Recognition of a Paracoccaceae lysozyme by a minibinder

The surface covered on this Paracoccaceae lysozyme combined helices, short strands and loops, presenting hydrophobic patches among charged side chains and exposed backbone groups. Its partner was a 94-residue minibinder. No design was made or assayed; structures and binding outcomes alike were computed.

Target sequence: MAVAQHNFTPLAVEFIGGWEGLRLQAYRDIVGVWTVCYGETKGVKAGDKYTKRECDAMFTVEIASYRAGLRGYFTAETKAVRLTTPREVAYVSLAYNVGVRGAGKSTATRRLNAGRIAAGCDALTWWNKAGGRVIRGLVRRRSGEYAMCMQGQG

Starting binder: MKTYIVNFKLKNGTKFKLIKDVSDDEDGGDDIYLAVELKDGELVDYNFLRRKLFQQFPYLDIDDSDEGLKKAVKSLENIGVEIDLDSITVEEKE

A model of the two together, with the target as the first chain:
């Protein structure tokens, strides 16, 4: 019997990487720090170049760390039967943006753990303000995460 | 909701705000944002630098005192950010 393939990593790299942006050649960002790939700064110097494959490999390690941390907030039932691959990517994308602890303790996660799938996806979209002010880029990112979360949901 | 804002400049003149929203939700965590303020006053989330801050404070244990908030901003120097340390101010909003 063929073993089902796991699609999490390629989907997560594509989706989250789309929000973070990819630069194959080292650049100085607006804070003056040498930066490359999806935001790597450790050991990065002027003139450094990476392949997309190298960038994706480093990013995969970062994403796996966020995934592992976030899964500590999911119940066994959630992990067994409530996470489609797109849904887990959406929750990990939120955690990557707002932090593992914030995403893990969120109403979205509580609703997911209670079996309220669509309501959990809705609650992802609440994370779009700073200082009471709506941030346009966060609204767009949360909308994309909502759509990913709702894939296959009836 | 209680909001703390740390205003600071980089030595290159770029203006940032570290914004900490203290949640009224008893089960929620505090939200921390690093934003660049554009000339028209619009805030743009700078997720990359915020993520680097989280690497230094992985449990979001940034103290709400002036000292704690300033320490969080100063810690960005650990990754090479050159901050005008005399520019750092803290304000509170309800």
């Amino acid at each position: 019997m063929a073993v089902a393939q796991h699609n999490f990593t390629p989907l997560a790299v594509e989706f989250i990487g789309g929000w973070e942006g990819l630069r194959l050649q080292a650049y100085r960002d607006i804070v003056g720090v040498w930066t490359v790939c999806y935001g790597e700064t450790k050991g990065v110097k002027a003139g450094d170049k990476y392949t997309k494959r190298e960038c994706d490999a480093m990013f995969t390690v970062e994403i796996a760390s966020y995934r592992a941390g976030l899964r500590g907030y999911f119940t066994a039932e959630t992990k067994a039967v409530r996470l489609t691959t797109p849904r887990e990517v959406a929750y990990v994308s939120l955690a990557y943006n707002v932090g593992v602890r914030g995403a893990g303790k969120s109403t979205a996660t509580r609703r997911l753990n209670a079996g309220r799938i669509a309501a959990g996806c809705d609650a992802l979209t609440w994370w779009n303000k700073a200082g009471g002010r709506v941030i346009r880029g966060l609204v767009r990112r949360r909308s994309g995460e909502y759509a990913m979360c709702m894939q296959g949901q009836g | 909701m209680k909001t703390y804002i740390v205003n600071f400049k980089l030595k290159n003149g770029t203006k940032f705000k570290l914004i900490k929203d203290v949640s009224d939700d008893e089960d929620g965590g505090d939200d921390i944002y690093l934003a660049v303020e554009l000339k028209d006053g619009e805030l743009v989330d700078y997720n990359f630098l915020r993520r680097k801050l989280f690497q230094q404070f992985p449990y979001l244990d940034i103290d709400d005192s002036d000292e704690g908030l300033k320490k969080a901003v100063k810690s960005l120097e650990n990754i090479g950010v050159e901050i005008d340390l005399d520019s750092i101010t803290v304000e509170e909003k309800e």

Each variant was built from the running best, initially the starting binder, and compared with it. All swaps were in the binder, and residues of the lysozyme are marked as the target's.

1. E42→S removed a strand glutamate that formed a salt bridge with target R136. Once it was introduced, the predicted interaction weakened, and the swap was dropped. The variant could not be placed reliably on the target. The charge pair may have mattered in this sequence background.

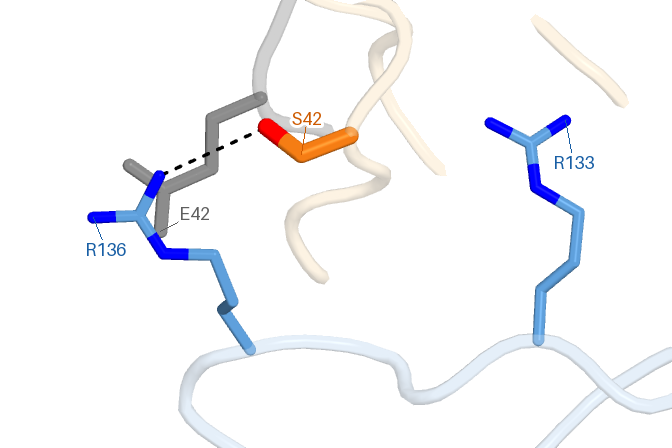
E42→S beside target R133 and R136, with the old side chain gray, the new one orange and target residues blue. Throughout, dashed lines are the polar contacts of just the one model drawn; only those that persist from model to model count as bonds in the text.

2. I19→R + D27→E + D45→L changed residues that rested against target A130, R110 and L138, respectively, with D27 also forming a salt bridge. The set was expected to lower affinity sharply and was discarded. No dependable binding geometry emerged, and no single swap could be blamed.

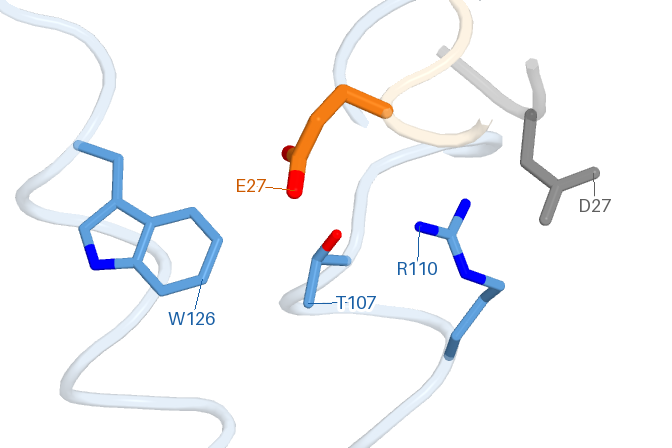
D27→E near target T107, R110 and W126, with the variant laid onto the earlier design's pose.

3. F48→Y added a hydroxyl to a helix residue lying against target G39 and T41. As for predicted binding, the variant ended up about level with the running best and was not adopted. Tyrosine kept only the contact with target T41, and its hydroxyl apparently found no partner.

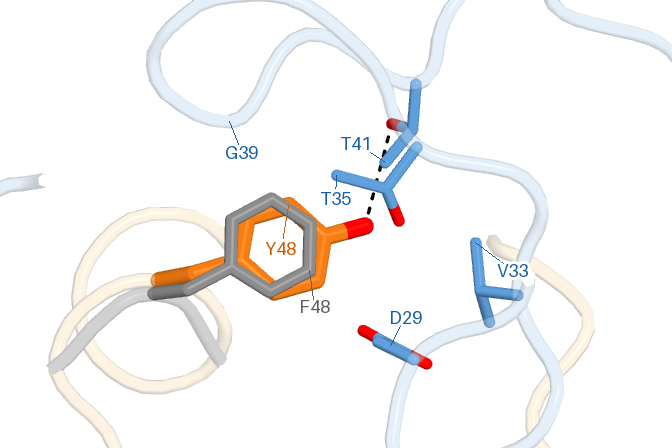
F48→Y among target D29, V33, T35, G39 and T41.

4. Y33→F took the hydroxyl from a strand residue that touched target K129, A130 and L138 and hydrogen-bonded to the target's K129 backbone. What the swap did was boost predicted binding, giving a new running best. Phenylalanine stayed against target A130 and L138, while binder D45 gained a hydrogen bond to target N97. In this largely nonpolar patch, the hydroxyl's bond may not have repaid the cost of shedding water.

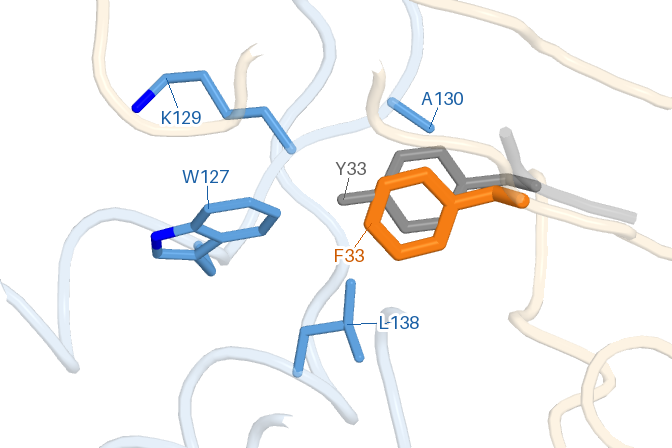
Y33→F beside target W127, K129, A130 and L138.

5. E42→K + R51→I reversed the charge paired with target R136 and replaced a helix arginine that lay against target Y66 and Y96, hydrogen-bonding to the latter. Once both were introduced, the modelled interaction weakened greatly, and they were rejected. No trustworthy placement was found. Charge repulsion and loss of the arginine's aromatic contacts were both plausible causes.

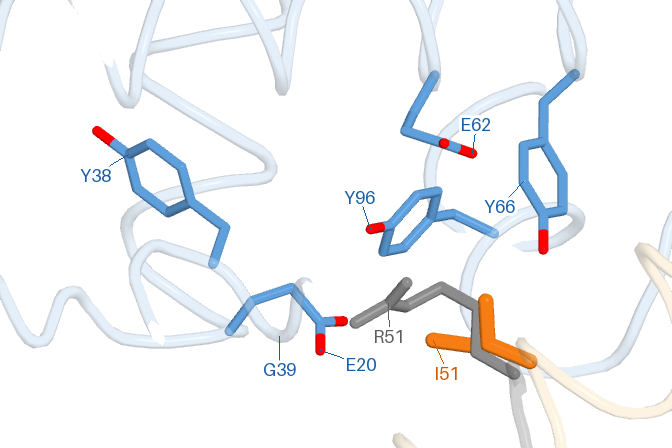
R51→I among target E20, Y38, G39, E62, Y66 and Y96.

6. F48→R + L60→D + I83→V replaced a ring then touching target D29, G39 and T41, along with two loop residues lacking stable contacts. The combination was expected to raise affinity and was carried forward. R48 formed a salt bridge with target E20, hydrogen-bonded to that residue's backbone and to target Y27, and still touched target G39. D60 paired with target R101, V83 stayed unengaged, and binder D45 lost its bond to target N97. The complementary charges probably helped, though neither was tried alone.

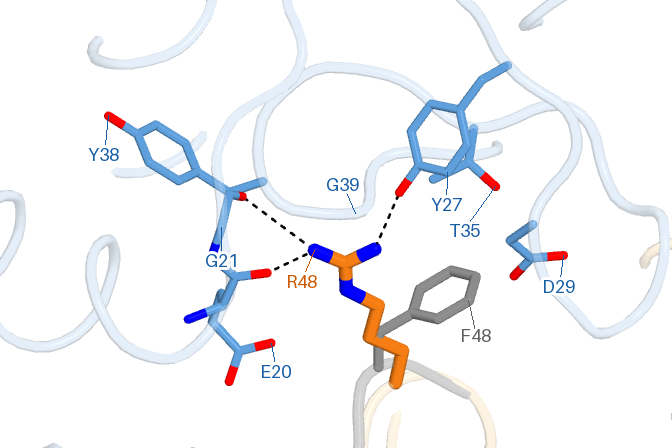
F48→R among target E20, G21, Y27, D29, T35, Y38 and G39.

7. S23→E + D45→E altered a loop serine with no lasting contact and lengthened the aspartate beside target L138. With this pair, the binder ended up binding worse in the prediction, and the running best stood. E45 kept its contact and hydrogen-bonded to target N97, and binder L49 met target V31. However, binder R48 lost its salt bridge with target E20, which may have outweighed those gains.

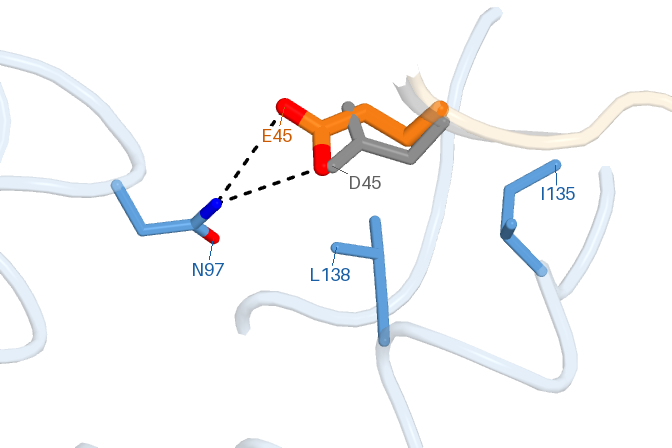
D45→E near target N97, I135 and L138.

8. N47→M replaced a helix asparagine that only grazed target N97. Its effect was to reduce predicted binding severely, and it was dropped. Methionine lay against target N97 and R141, while binder F33 reached target K129 and binder D27 left target W127. A longer, nonpolar side chain probably suited these polar surroundings poorly, despite making closer contact.

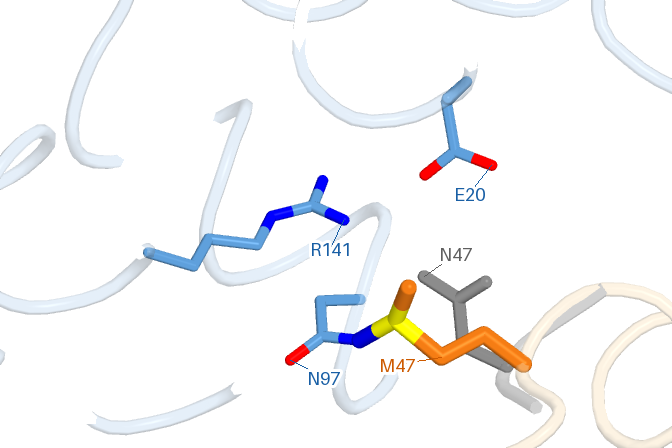
N47→M near target E20, N97 and R141.

9. L10→A + D60→Y shortened a leucine touching target V31 and removed the aspartate paired with target R101. Once they were introduced, the computed interaction weakened, and neither was kept. Alanine still reached target V31 and binder T14 hydrogen-bonded to the target's I30 backbone, but tyrosine found no stable partner. The lost salt bridge was one possible cause.

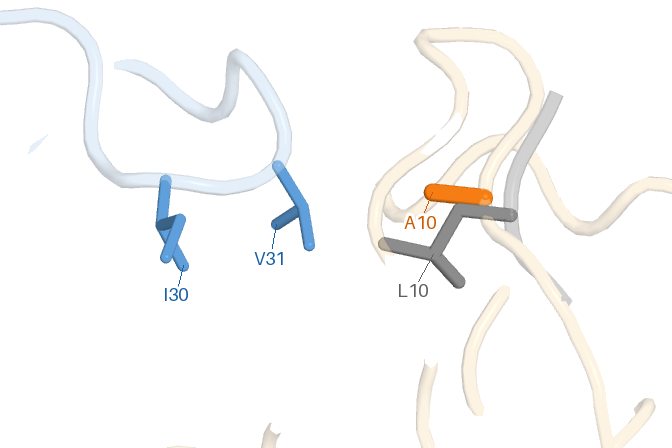
L10→A beside target I30 and V31.

10. L10→G + F16→L shrank two strand residues that both touched target V31. The pair was expected to leave affinity essentially intact and was not adopted. Glycine lost contact, whereas L16 retained it. Binder T14 engaged target I30 and V31, and binder V81 met target V33, although binder R48 lost its salt bridge with target E20. Neighbouring residues seemed able to compensate at this hydrophobic patch.

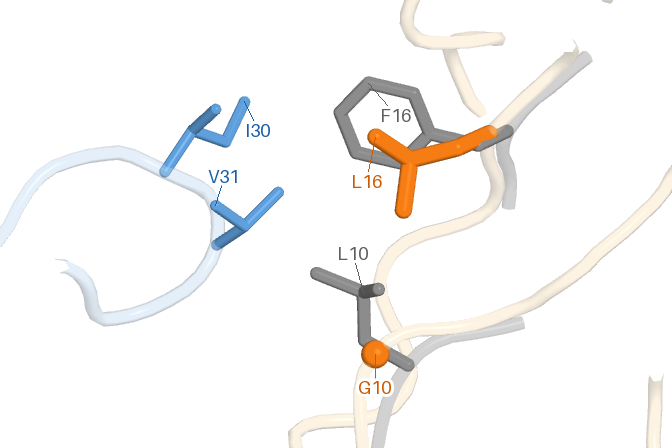
L10→G + F16→L beside target I30 and V31.

11. M1→N + D31→R changed the terminal residue, which brushed target G132, and a strand aspartate against target W127. What they did was improve predicted binding, and both were kept. N1 made no lasting contact, while R31 lay against target W127 and hydrogen-bonded to the target's W126 backbone. Binder R50 moved its hydrogen bond from the backbone of target N97 to that of target V98, and binder D27 left target W127. A cation plausibly suited the tryptophan ring better than an anion, although that swap was not isolated.

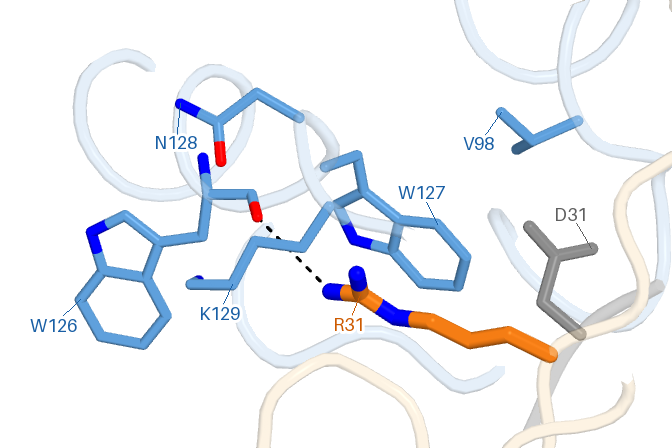
D31→R among target V98, W126, W127, N128 and K129.

12. N12→V + D45→N replaced a loop asparagine skimming target I30 and neutralized the aspartate beside target L138. With both in place, the predicted interaction weakened greatly, and the variant was rejected. V12 had no stable contact, and N45 stayed against target L138. Binder R51 lost its hydrogen bond to the target's Y96 backbone, and binder Y59 left target R101, suggesting a disturbance beyond the swapped sites.

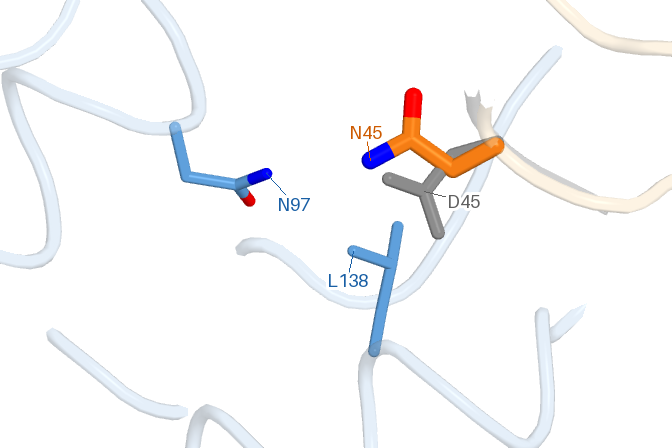
D45→N beside target N97 and L138.

13. S23→E + E42→S changed the unengaged loop serine and the glutamate paired with target R136. Together they were expected to raise affinity, and the variant became the running best. S42 hydrogen-bonded to target R136, while E23 found no partner. Binder D21 and F33 gained contacts with target A130 and W127, respectively. Against that, binder K17 approached the like-charged target R133, and target R101 lost its contact with binder Y59 and its salt bridge with binder D60. Each swap had earlier appeared in a losing variant, so the benefit presumably depended on context; the contacts did not clearly explain it.

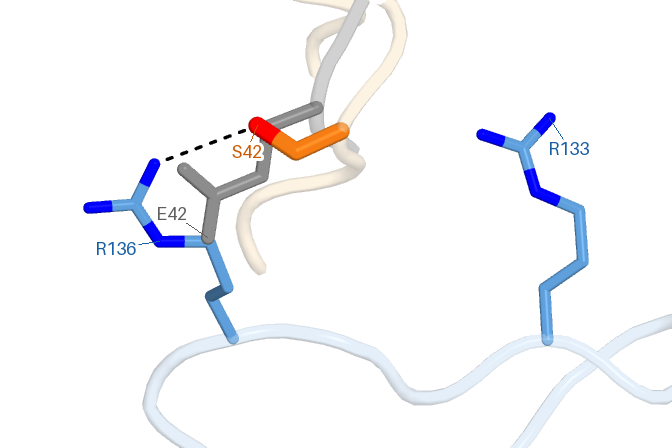
E42→S beside target R133 and R136.

14. D27→I + G80→Y + V81→I altered loop residues: D27 grazed target K105 and R110, G80 grazed target V33, and V81 touched target V31. As for this trio, the binder ended up with much the same predicted binding, and the running best stood. I27 hydrogen-bonded through its backbone to target T107 and lay against target W126 and W127, while Y80 and I81 kept the earlier contacts. Gains may have been offset elsewhere, as when binder R51 left target Y66.

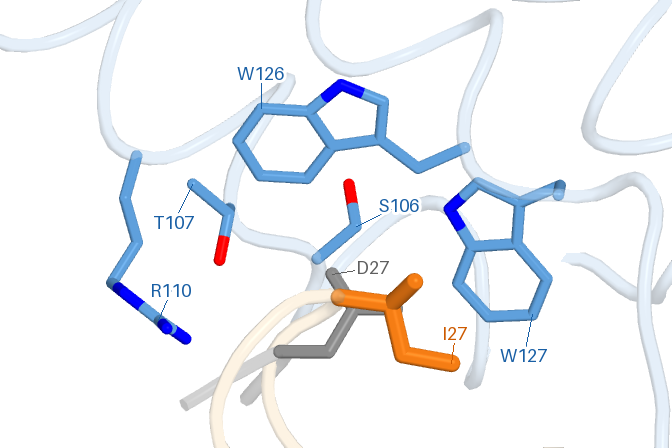
D27→I among target S106, T107, R110, W126 and W127.

15. F16→Y + K17→F changed the ring touching target V31 and the lysine near target R133. What the pair did was reduce predicted binding steeply, and it was discarded. Y16 kept its contact, F17 had no stable partner, and binder E37 paired with target R133. However, binder D45 lost its backbone pairing with target R136, and binder R48 its salt bridge with target E20. Such losses may have outweighed any relief of repulsion.

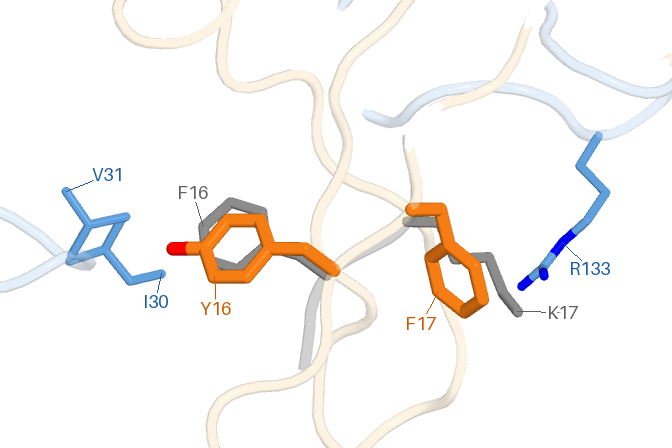
F16→Y + K17→F near target I30, V31 and R133.

Variant 13 was the best overall, with predicted binding far better than at the start. It carried M1→N + S23→E + D31→R + Y33→F + E42→S + F48→R + L60→D + I83→V.

Final binder: NKTYIVNFKLKNGTKFKLIKDVEDDEDGGDRIFLAVELKDGSLVDYNRLRRKLFQQFPYDDIDDSDEGLKKAVKSLENIGVEVDLDSITVEEKE

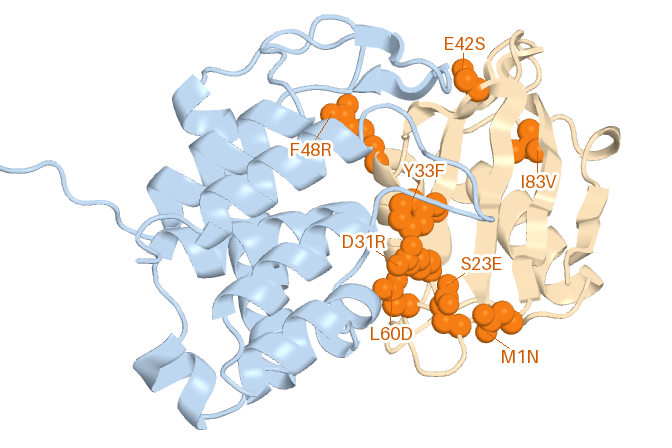
The whole final complex, with the target pale blue, the binder pale orange and side chains that differ from the start as orange spheres.

The predictions favored a binder helix with arginines at 48 and 51, facing target E20 and nearby tyrosines, and a small polar asparagine at 47 beside target N97. On the binder's strands, they favored phenylalanine at 33 against target A130 and L138 and, less certainly, arginine at 31 against target W127. Binder L43 and D45 paired backbone to backbone with target R136, while the choice of serine or glutamate at binder position 42 depended on context. Hydrophobic binder residues at 10, 16 and 81 covered target V31, with some latitude in size. The predictions argued against methionine at binder position 47. They also disfavored every variant that replaced binder D45 or R51, although those swaps always came with others.